# UPF0310 Protein Sterm_3079 and an Antibody Fv: A Case Study in Recognition

The target is the bacterial UPF0310 protein Sterm_3079, and the binder is an antibody Fv; residues are numbered sequentially along each chain.

Target sequence: MKNKKFWIGVVSKNNAMKGAKGGFIQLCHGKKAPLAKIKKGDFLVYYSSKEDIDDKKPYQYFTAVAEITGDFEYQYDMGYGFVPFRKDARFYKCDEADIRPLIPELSFIEDKKHWGYYFRYNYLEISRDDFIIIWKAMNVQYK

Starting binder, heavy and light chains: VH: QVQLVQSGAEVRKPGASVKVSCKASGDSFINYAYSWVRQAPGQGLEWMGSILLLFDHIAYAQKFQGRVTITADESTSTAYMELSSLRSEDTAIYYCAREAISSRAFESWGKGTLVTVSS VL: DIQMTQSPSTLSASIGDRVTITCRASEGINNGLAWYQQKPGKAPKLLIYKASTLQSGAPSRFSGSGSGTDFTLTISSLQPDDFATYYCQQDLKYPLTFGGGTKLEIK

The two are predicted to dock like this:
Amino acid sequence: MKNKKFWIGVVSKNNAMKGAKGGFIQLCHGKKAPLAKIKKGDFLVYYSSKEDIDDKKPYQYFTAVAEITGDFEYQYDMGYGFVPFRKDARFYKCDEADIRPLIPELSFIEDKKHWGYYFRYNYLEISRDDFIIIWKAMNVQYK
Amino acid sequence: QVQLVQSGAEVRKPGASVKVSCKASGDSFINYAYSWVRQAPGQGLEWMGSILLLFDHIAYAQKFQGRVTITADESTSTAYMELSSLRSEDTAIYYCAREAISSRAFESWGKGTLVTVSS
Amino acid sequence: DIQMTQSPSTLSASIGDRVTITCRASEGINNGLAWYQQKPGKAPKLLIYKASTLQSGAPSRFSGSGSGTDFTLTISSLQPDDFATYYCQQDLKYPLTFGGGTKLEIK
């Protein structure tokens, strides 16, 4: 049964790198509901509009890409009153990819002028074809 | 540099089917897209379809939709193309090609398999 | 489908000549264009991808230019090994499509 889904998660670059290093995804400030929709065997790419969550300068890159390996979401106590939900994921070595040259190619972006609007929900499902465009742009090393 | 080793020449009658194989001699078979491109005698290149196992993705050119079936076997690192309901116009060299990792350009090509359809 | 129109269909040239071959896409393809060389009885060989990037192992006398809809392959000084048929291909999206080819012949 070939039921893989393909996702974009919106996080800062610094948070994308924490997830990549730790082998987990975390979305929407640690919410459970987004992770419940994302199943083992799905793929997710992080889009980062900022380098740091508190930053004012735009970044606008796809920053990390992962395969979901965990069957269920779990809580992780970060030790400061923050206990986000996570799901285990395997991150692949890749280059970052500037979104701007890709905007004309991505079918989920219908309004090319106001393309940032499509990332307002902090995660979204995209087509397999769109995911492959991003995957190739990131020169992903799948080994 | 990957090598793509294709099966040998085939002769068929109109109405029959043919299945051509393409064995890849490299690592990471499932994360590359493998395409089939044909060339009739004295003619140009025509893309038939592609398979990328990692994402369970198969695409076909509309002209061949319903007659072509592209499959792949990870355990043998082999892609296959089967063309049914053959006509004399299907006489061509059938190439397999591997897309580059970062584009859809064909960085590696098999030597081609001649398929002759004659009554 | 994106149609690729290649010109000229046949080109005669002498060793040492500067040669240009053009390719036009029916709609914008950004830099999603590849160039191939094919000799009789052989498979095509990738020369240029992403419109202007020379493939590893391709001779430096080959260069590509253009973006959007209009693209050019240039051979700066033609060598005996360059007499072949050349194809452009849009590699932006499926279905992948090829130009009709340019046969480069010795004058």

The structures, and every effect on binding described here, come from computer prediction; none has been measured in a laboratory.

## Heavy H57->Y

The first round replaces heavy H57, in CDR-H2, with tyrosine. Computed binding goes up, and the substitution enters the current lead. Histidine packs against target R128 and I132 and hydrogen-bonds to target D129; in this model tyrosine keeps only the packing on R128. Nearby, heavy L54 gains target F43 but gives up target Y142. The contact list alone does not account for the gain, though tyrosine's larger aromatic side chain may suit this spot better.

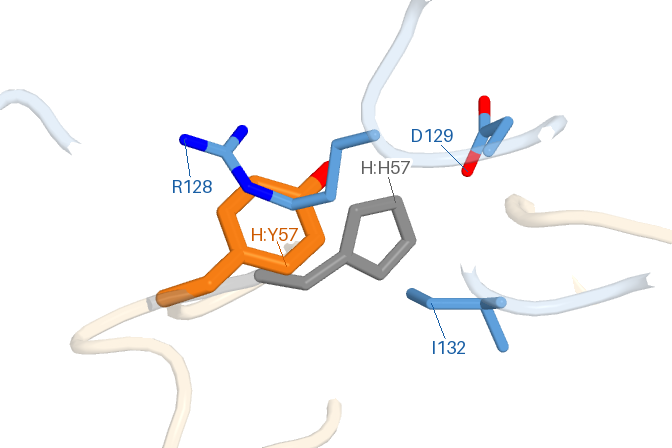
Heavy H57->Y, with the old side chain in gray, the new one in orange and target residues R128, D129 and I132 in blue. Dashes in these pictures mark polar contacts in a single prediction; the discussion ignores those that don't recur across predictions.

## Heavy N31->D

Heavy N31, in CDR-H1, becomes aspartate. Computed binding stays about level, so the current lead keeps asparagine. N31 packs on target Y142 and bonds to it through its own backbone. Aspartate instead reaches the backbone of Y142 with its side chain and packs on target Q141, while heavy R104 loses a hydrogen bond to the backbone of target D129. The two side chains are close in size and both polar, which probably explains why so little changes.

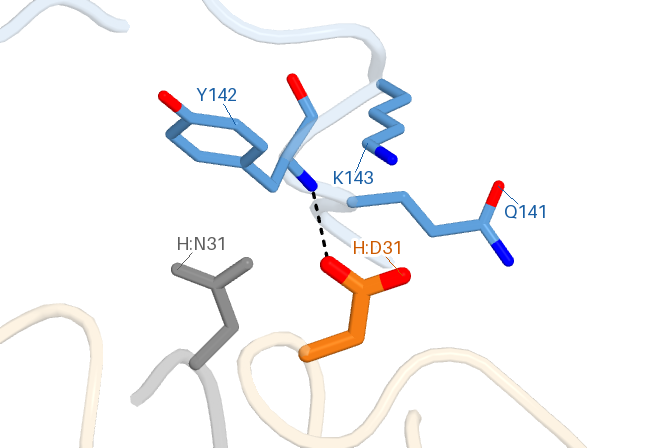
Heavy N31->D beside target residues Q141, Y142 and K143.

## Heavy Y32->H with light N30->D

This round pairs histidine at heavy 32, in CDR-H1, with aspartate at light 30, in CDR-L1. Computed binding goes down, and neither substitution is kept. Heavy Y32 packs on target Y142, a contact histidine does not hold. Light N30 hydrogen-bonds to target E105 and to the backbone of target P101; aspartate loses both bonds and sits near E105 with the same negative charge. Repulsion there is a likely contributor, but the pair cannot be split into separate effects.

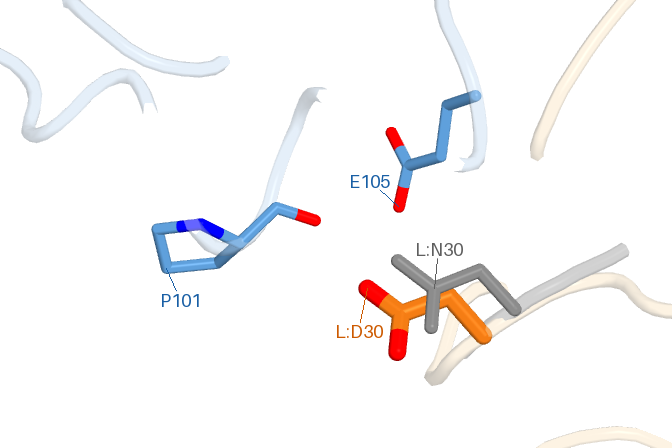
Light N30->D, one of the round's two substitutions, near target residues P101 and E105.

## Heavy N31->S with light Y94->I

Serine now takes heavy 31, and isoleucine takes light 94, in CDR-L3. Up goes computed binding, and both join the current lead. Serine still packs on target Y142 but drops the backbone bond to it. Light 94 only grazes target D129, before and after. The larger shifts are in CDR-H2: heavy L54 regains Y142 and bonds through its backbone to target K4, heavy F55 regains a backbone bond to target R128, and heavy D56 loses its salt bridge with K4. The regained contacts may outweigh the lost ones, but nothing here shows which substitution matters.

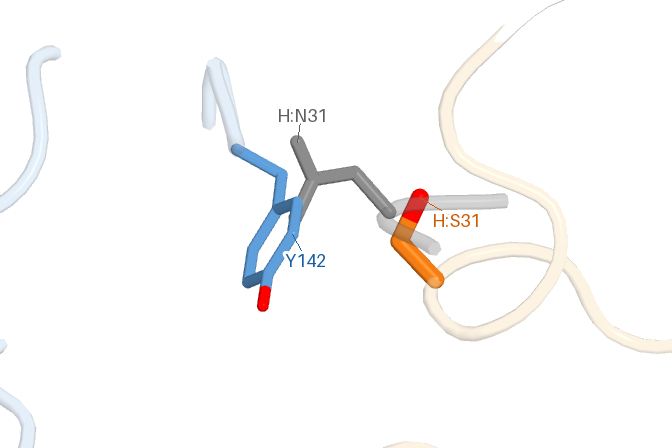
Heavy N31->S, one of the round's two substitutions, against target Y142.

## Heavy I30->M with heavy R104->T

Methionine at heavy 30, in CDR-H1, is combined with threonine at heavy 104, in CDR-H3. Computed binding goes down sharply, and the current lead stands. In that lead, I30 packs on target Y142 and R104 lies along target K136. The altered antibody has no reliably predicted placement on the target, so its new contacts cannot be read. Threonine is much shorter than arginine and probably cannot cover K136 as well, although methionine may share the blame.

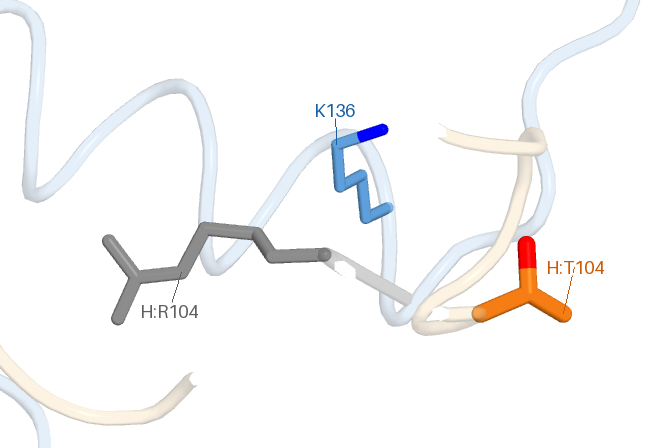
Heavy R104->T, laid onto the earlier design's pose, with target K136.

## Heavy L52->I with heavy F55->P

Both substitutions fall in CDR-H2: isoleucine at 52 and proline at 55. There is a large drop in computed binding, and the current lead is unchanged. L52 packs on target I132. F55 has the widest reach in the interface, touching target F6, F43, F131, I132 and W135, with a backbone bond to R128. Proline has no aromatic ring to offer that greasy group, a plausible cause of the loss, but the model gives no dependable pose and the two changes are not separated.

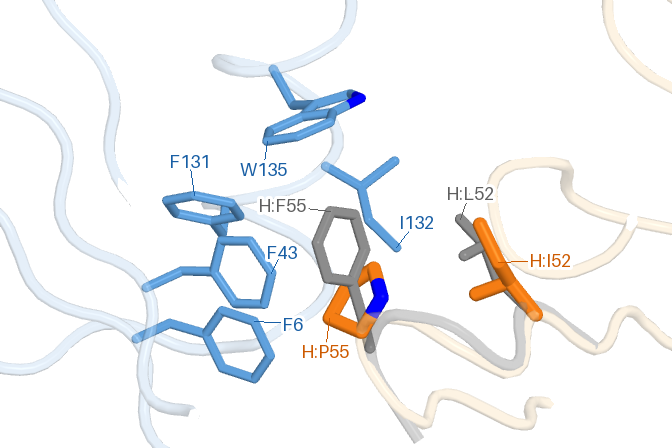
Heavy L52->I and F55->P, laid onto the earlier design's pose, with target F6, F43, F131, I132 and W135.

## Heavy L54->N with light N30->Y

Here heavy L54, in CDR-H2, becomes asparagine while light N30 becomes tyrosine. Computed binding goes down by a wide margin; neither is carried forward. L54 packs against target F43, W135 and Y142, and light N30 bonds to the backbone of target P101. Asparagine is polar where leucine meets aromatic rings, which likely costs packing. The complex is not predicted with confidence, and tyrosine at light 30 could also be at fault.

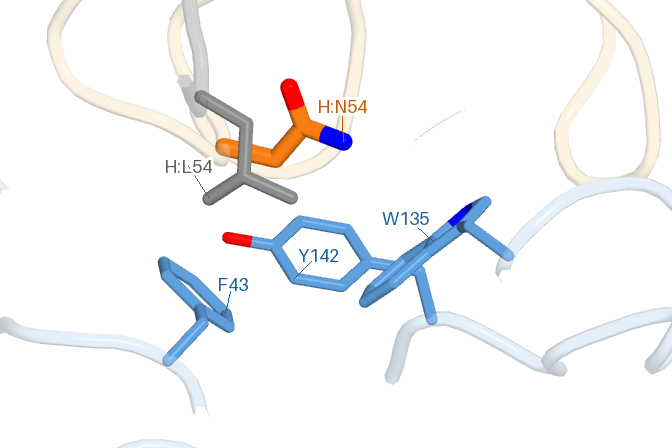
Heavy L54->N, one of the round's two substitutions, facing target F43, W135 and Y142.

## Heavy S31->K with heavy F55->L

Lysine replaces heavy S31, and leucine replaces heavy F55. Again computed binding goes far down, and the current lead holds. S31 rests on target Y142, while F55 fills the cluster around target F43, I132 and W135. Leucine is still hydrophobic, but it is smaller and not aromatic, so it may fill that cluster poorly. With no trustworthy pose, the lysine's part remains unknown.

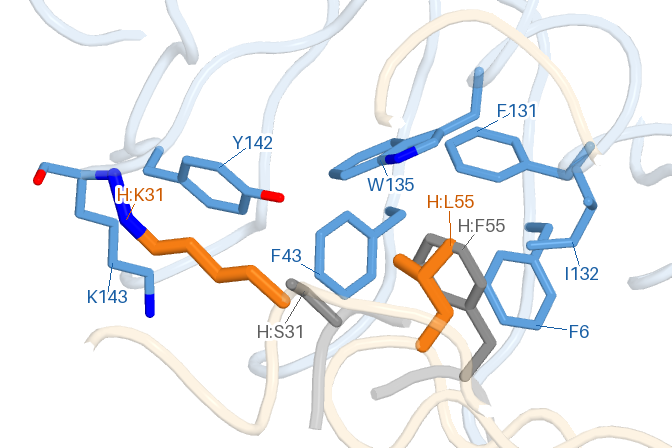
Heavy S31->K and F55->L among target residues F6, F43, F131, I132, W135, Y142 and K143.

## Heavy F55->H with heavy E99->R

Histidine goes in at heavy 55 and arginine at heavy 99, in CDR-H3. The result is a steep fall in computed binding, with nothing carried forward. E99 forms a salt bridge with target K136. Arginine reverses that charge and would place positive against positive, a probable penalty. The loss of phenylalanine at 55 is mixed in with it, and the model finds no settled arrangement to examine.

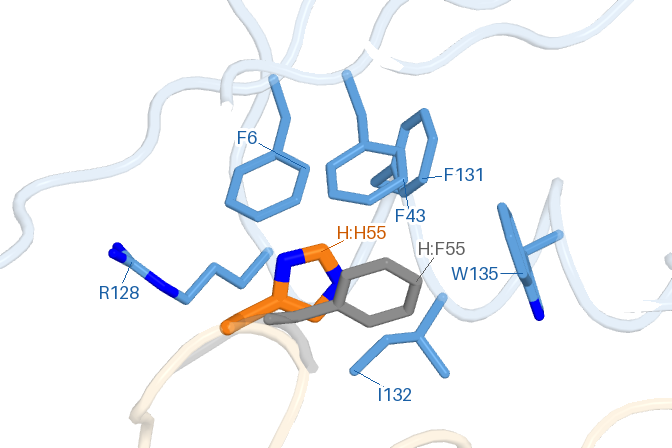
Heavy F55->H, laid onto the earlier design's pose, with target F6, F43, R128, F131, I132 and W135.

## Heavy F55->V with heavy I101->Q

Valine is placed at heavy 55 and glutamine at heavy 101, in CDR-H3. Computed binding goes down heavily, leaving the current lead in place. I101 makes only marginal contact with target K136, N139 and V140, whereas F55 is deeply engaged. Valine is hydrophobic yet much smaller than phenylalanine, so lost packing is the likelier problem. The uncertain pose cannot confirm this.

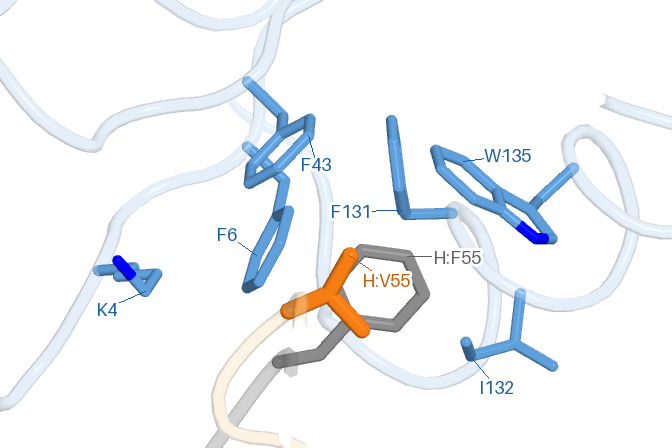
Heavy F55->V, one of the round's two substitutions, with target K4, F6, F43, F131, I132 and W135.

## Heavy S31->D with heavy Y57->H

Aspartate at heavy 31 meets a return to histidine at heavy 57. Computed binding goes down by a large amount, and both are dropped. In the current lead, Y57 packs on target R128, D129 and I132 and hydrogen-bonds to D129; S31 packs on target Y142. Aspartate at 31 made little difference when it replaced asparagine alone, so the size of this fall is not explained by the contacts, and the model offers no firm pose.

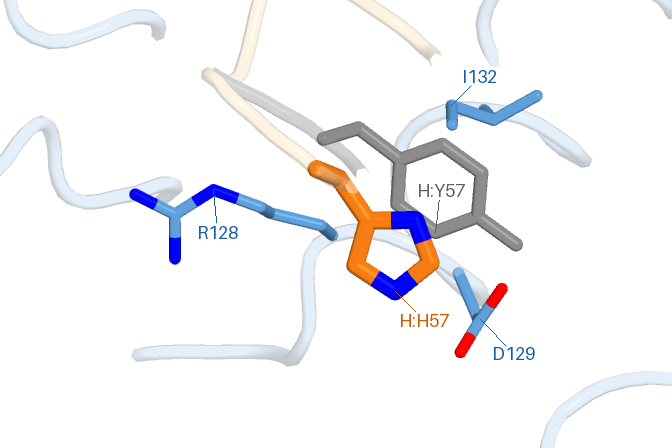
Heavy Y57->H, laid onto the earlier design's pose, with target R128, D129 and I132.

## Heavy I30->M with heavy L54->G

Methionine returns at heavy 30, this time alongside glycine at heavy 54. Computed binding goes far down, and the current lead survives. I30 and L54 both pack on target Y142, and L54 also covers target F43 and W135. Glycine has no side chain to provide that cover, a likely source of the loss. Methionine's share is unresolved, as is the binding pose.

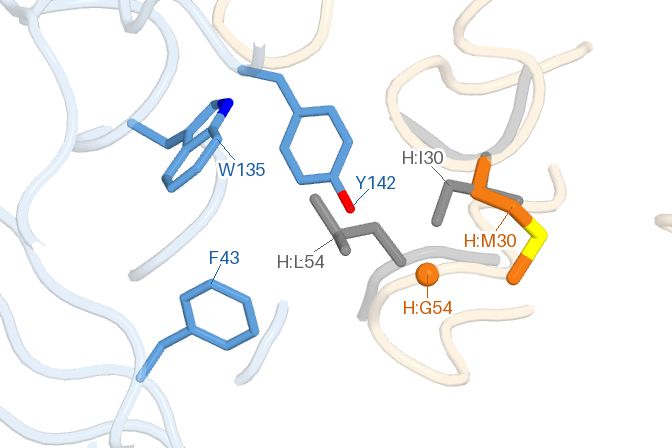
Heavy I30->M and L54->G, laid onto the earlier design's pose, with target F43, W135 and Y142.

## Heavy L54->E with heavy D56->E

Two glutamates enter CDR-H2, at heavy 54 and heavy 56. Computed binding goes sharply down; the current lead keeps leucine and aspartate. L54 packs on three target aromatics, while D56 packs on target K4 and bonds through its backbone to target R128. Putting a charge among F43, W135 and Y142 is probably unfavorable. The change at 56 keeps its charge but lengthens the side chain, and its effect cannot be isolated without a credible pose.

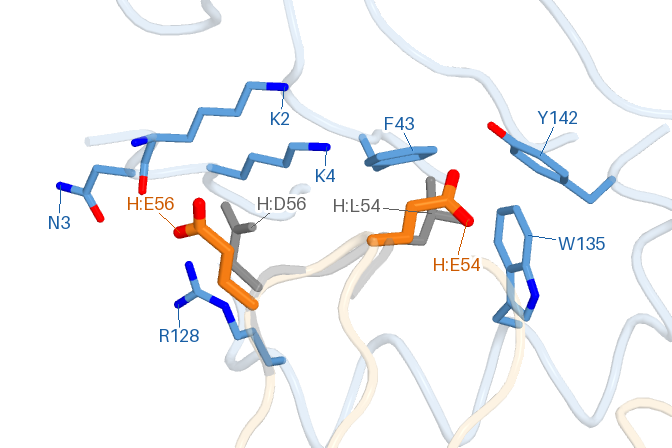
Heavy L54->E and D56->E, laid onto the earlier design's pose, with target K2, N3, K4, F43, R128, W135 and Y142.

## Heavy I58->R with heavy I101->R

Arginine replaces isoleucine at heavy 58, in CDR-H2, and at heavy 101. Computed binding goes up, and both arginines enter the current lead. Position 58 has no steady target contact before or after. At 101, isoleucine's glancing touch becomes a hydrogen bond to target N139, while heavy L54 loses its backbone bond to target K4. The new polar contact is a reasonable explanation, though the two arginines are not tested apart.

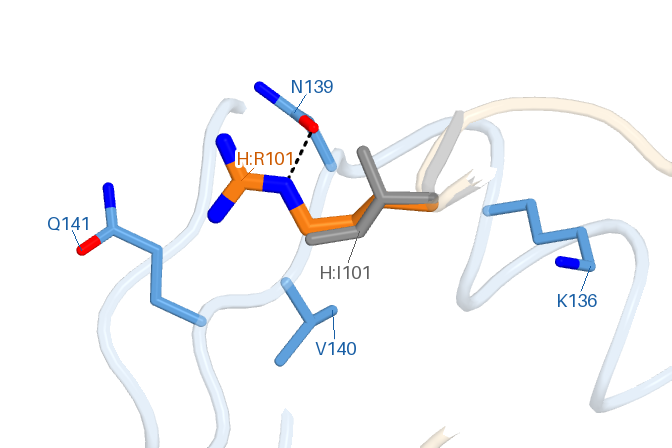
Heavy I101->R, one of the round's two substitutions, with target K136, N139, V140 and Q141.

## Heavy S103->P with heavy R104->G

In CDR-H3, proline replaces S103 and glycine replaces R104. Computed binding goes down severely, and the current lead remains. S103 bonds to target K136 through its backbone; R104 packs on K136 and forms a salt bridge with target D129. Glycine cannot make that charged contact, which may explain part of the loss. Proline may matter too, and no convincing pose separates them.

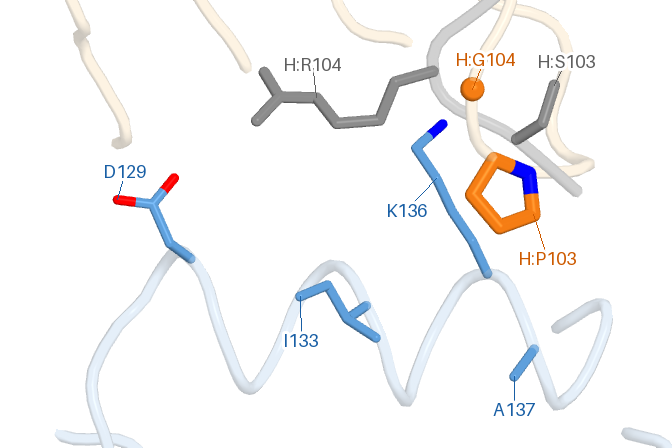
Heavy S103->P and R104->G, laid onto the earlier design's pose, with target D129, I133, K136 and A137.

## Heavy Y57->H

Histidine is tried at heavy 57 by itself. Computed binding goes down, and tyrosine stays. Histidine still packs on target R128 and I132 and bonds to D129, but loses its packing on D129, and heavy D56 loses its backbone bond to R128. With no second substitution to confuse matters, the drop belongs to this position; tyrosine's larger aromatic surface is again the likely advantage.

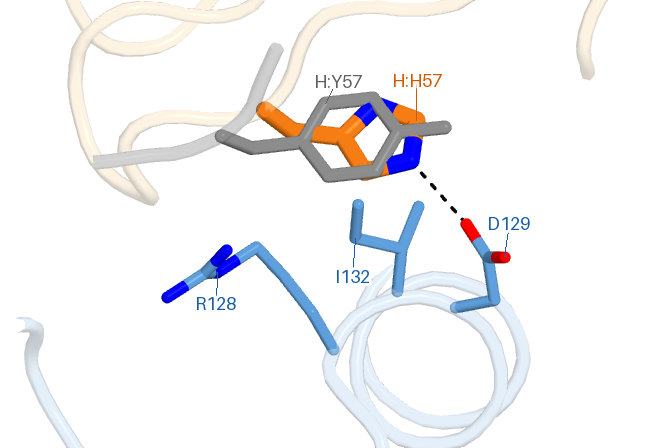
Heavy Y57->H with target residues R128, D129 and I132.

## The Best Design

The overall best is the lead formed when arginine enters at heavy 58 and 101. It also carries heavy S31, heavy Y57 and light I94, and its computed binding is far above that of the starting antibody.

Final binder, heavy and light chains: VH: QVQLVQSGAEVRKPGASVKVSCKASGDSFISYAYSWVRQAPGQGLEWMGSILLLFDYRAYAQKFQGRVTITADESTSTAYMELSSLRSEDTAIYYCAREARSSRAFESWGKGTLVTVSS VL: DIQMTQSPSTLSASIGDRVTITCRASEGINNGLAWYQQKPGKAPKLLIYKASTLQSGAPSRFSGSGSGTDFTLTISSLQPDDFATYYCQQDLKIPLTFGGGTKLEIK

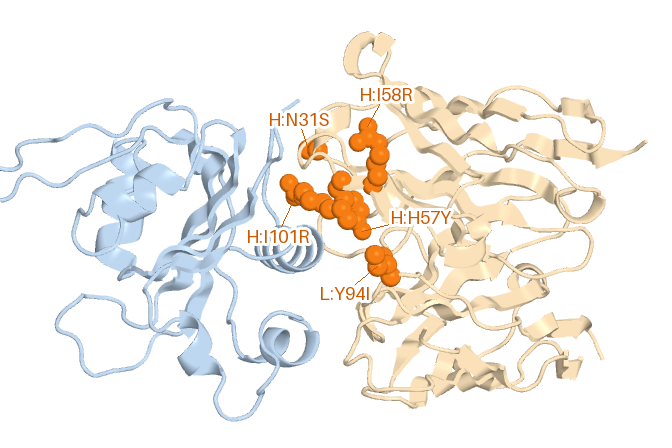
The whole final complex, with the target in pale blue, the binder in pale orange and the side chains that differ from the start as orange spheres.

## What This Target Wants from a Binder

The predictions favor a hydrophobic CDR-H2 set against the target's F6, F43, F131, I132 and W135. Heavy 55 appears to need phenylalanine: proline, leucine, histidine and valine all accompany large losses. Heavy 54 favors leucine over asparagine, glycine or glutamate. All these changes came in pairs, so the case is consistent rather than proven. Heavy 57 gives the clearest lesson, because tyrosine beats histidine in single substitutions made in both directions.

Around this core, charge should be matched. An acid at heavy 99 suits target K136, and arginine at heavy 104 can pair with target D129. Arginine at heavy 101 can reach target N139, though its benefit is not separated from that of arginine at 58. Near target E105, light N30 looks safer than aspartate, again on paired evidence.

Heavy 31 accepts asparagine or aspartate about equally in one background, and serine appears in the best design, but its own contribution is unresolved. Best avoided, on these predictions, are small or polar replacements at heavy 54 and 55, reversed charge at heavy 99, and the loss of arginine at heavy 104.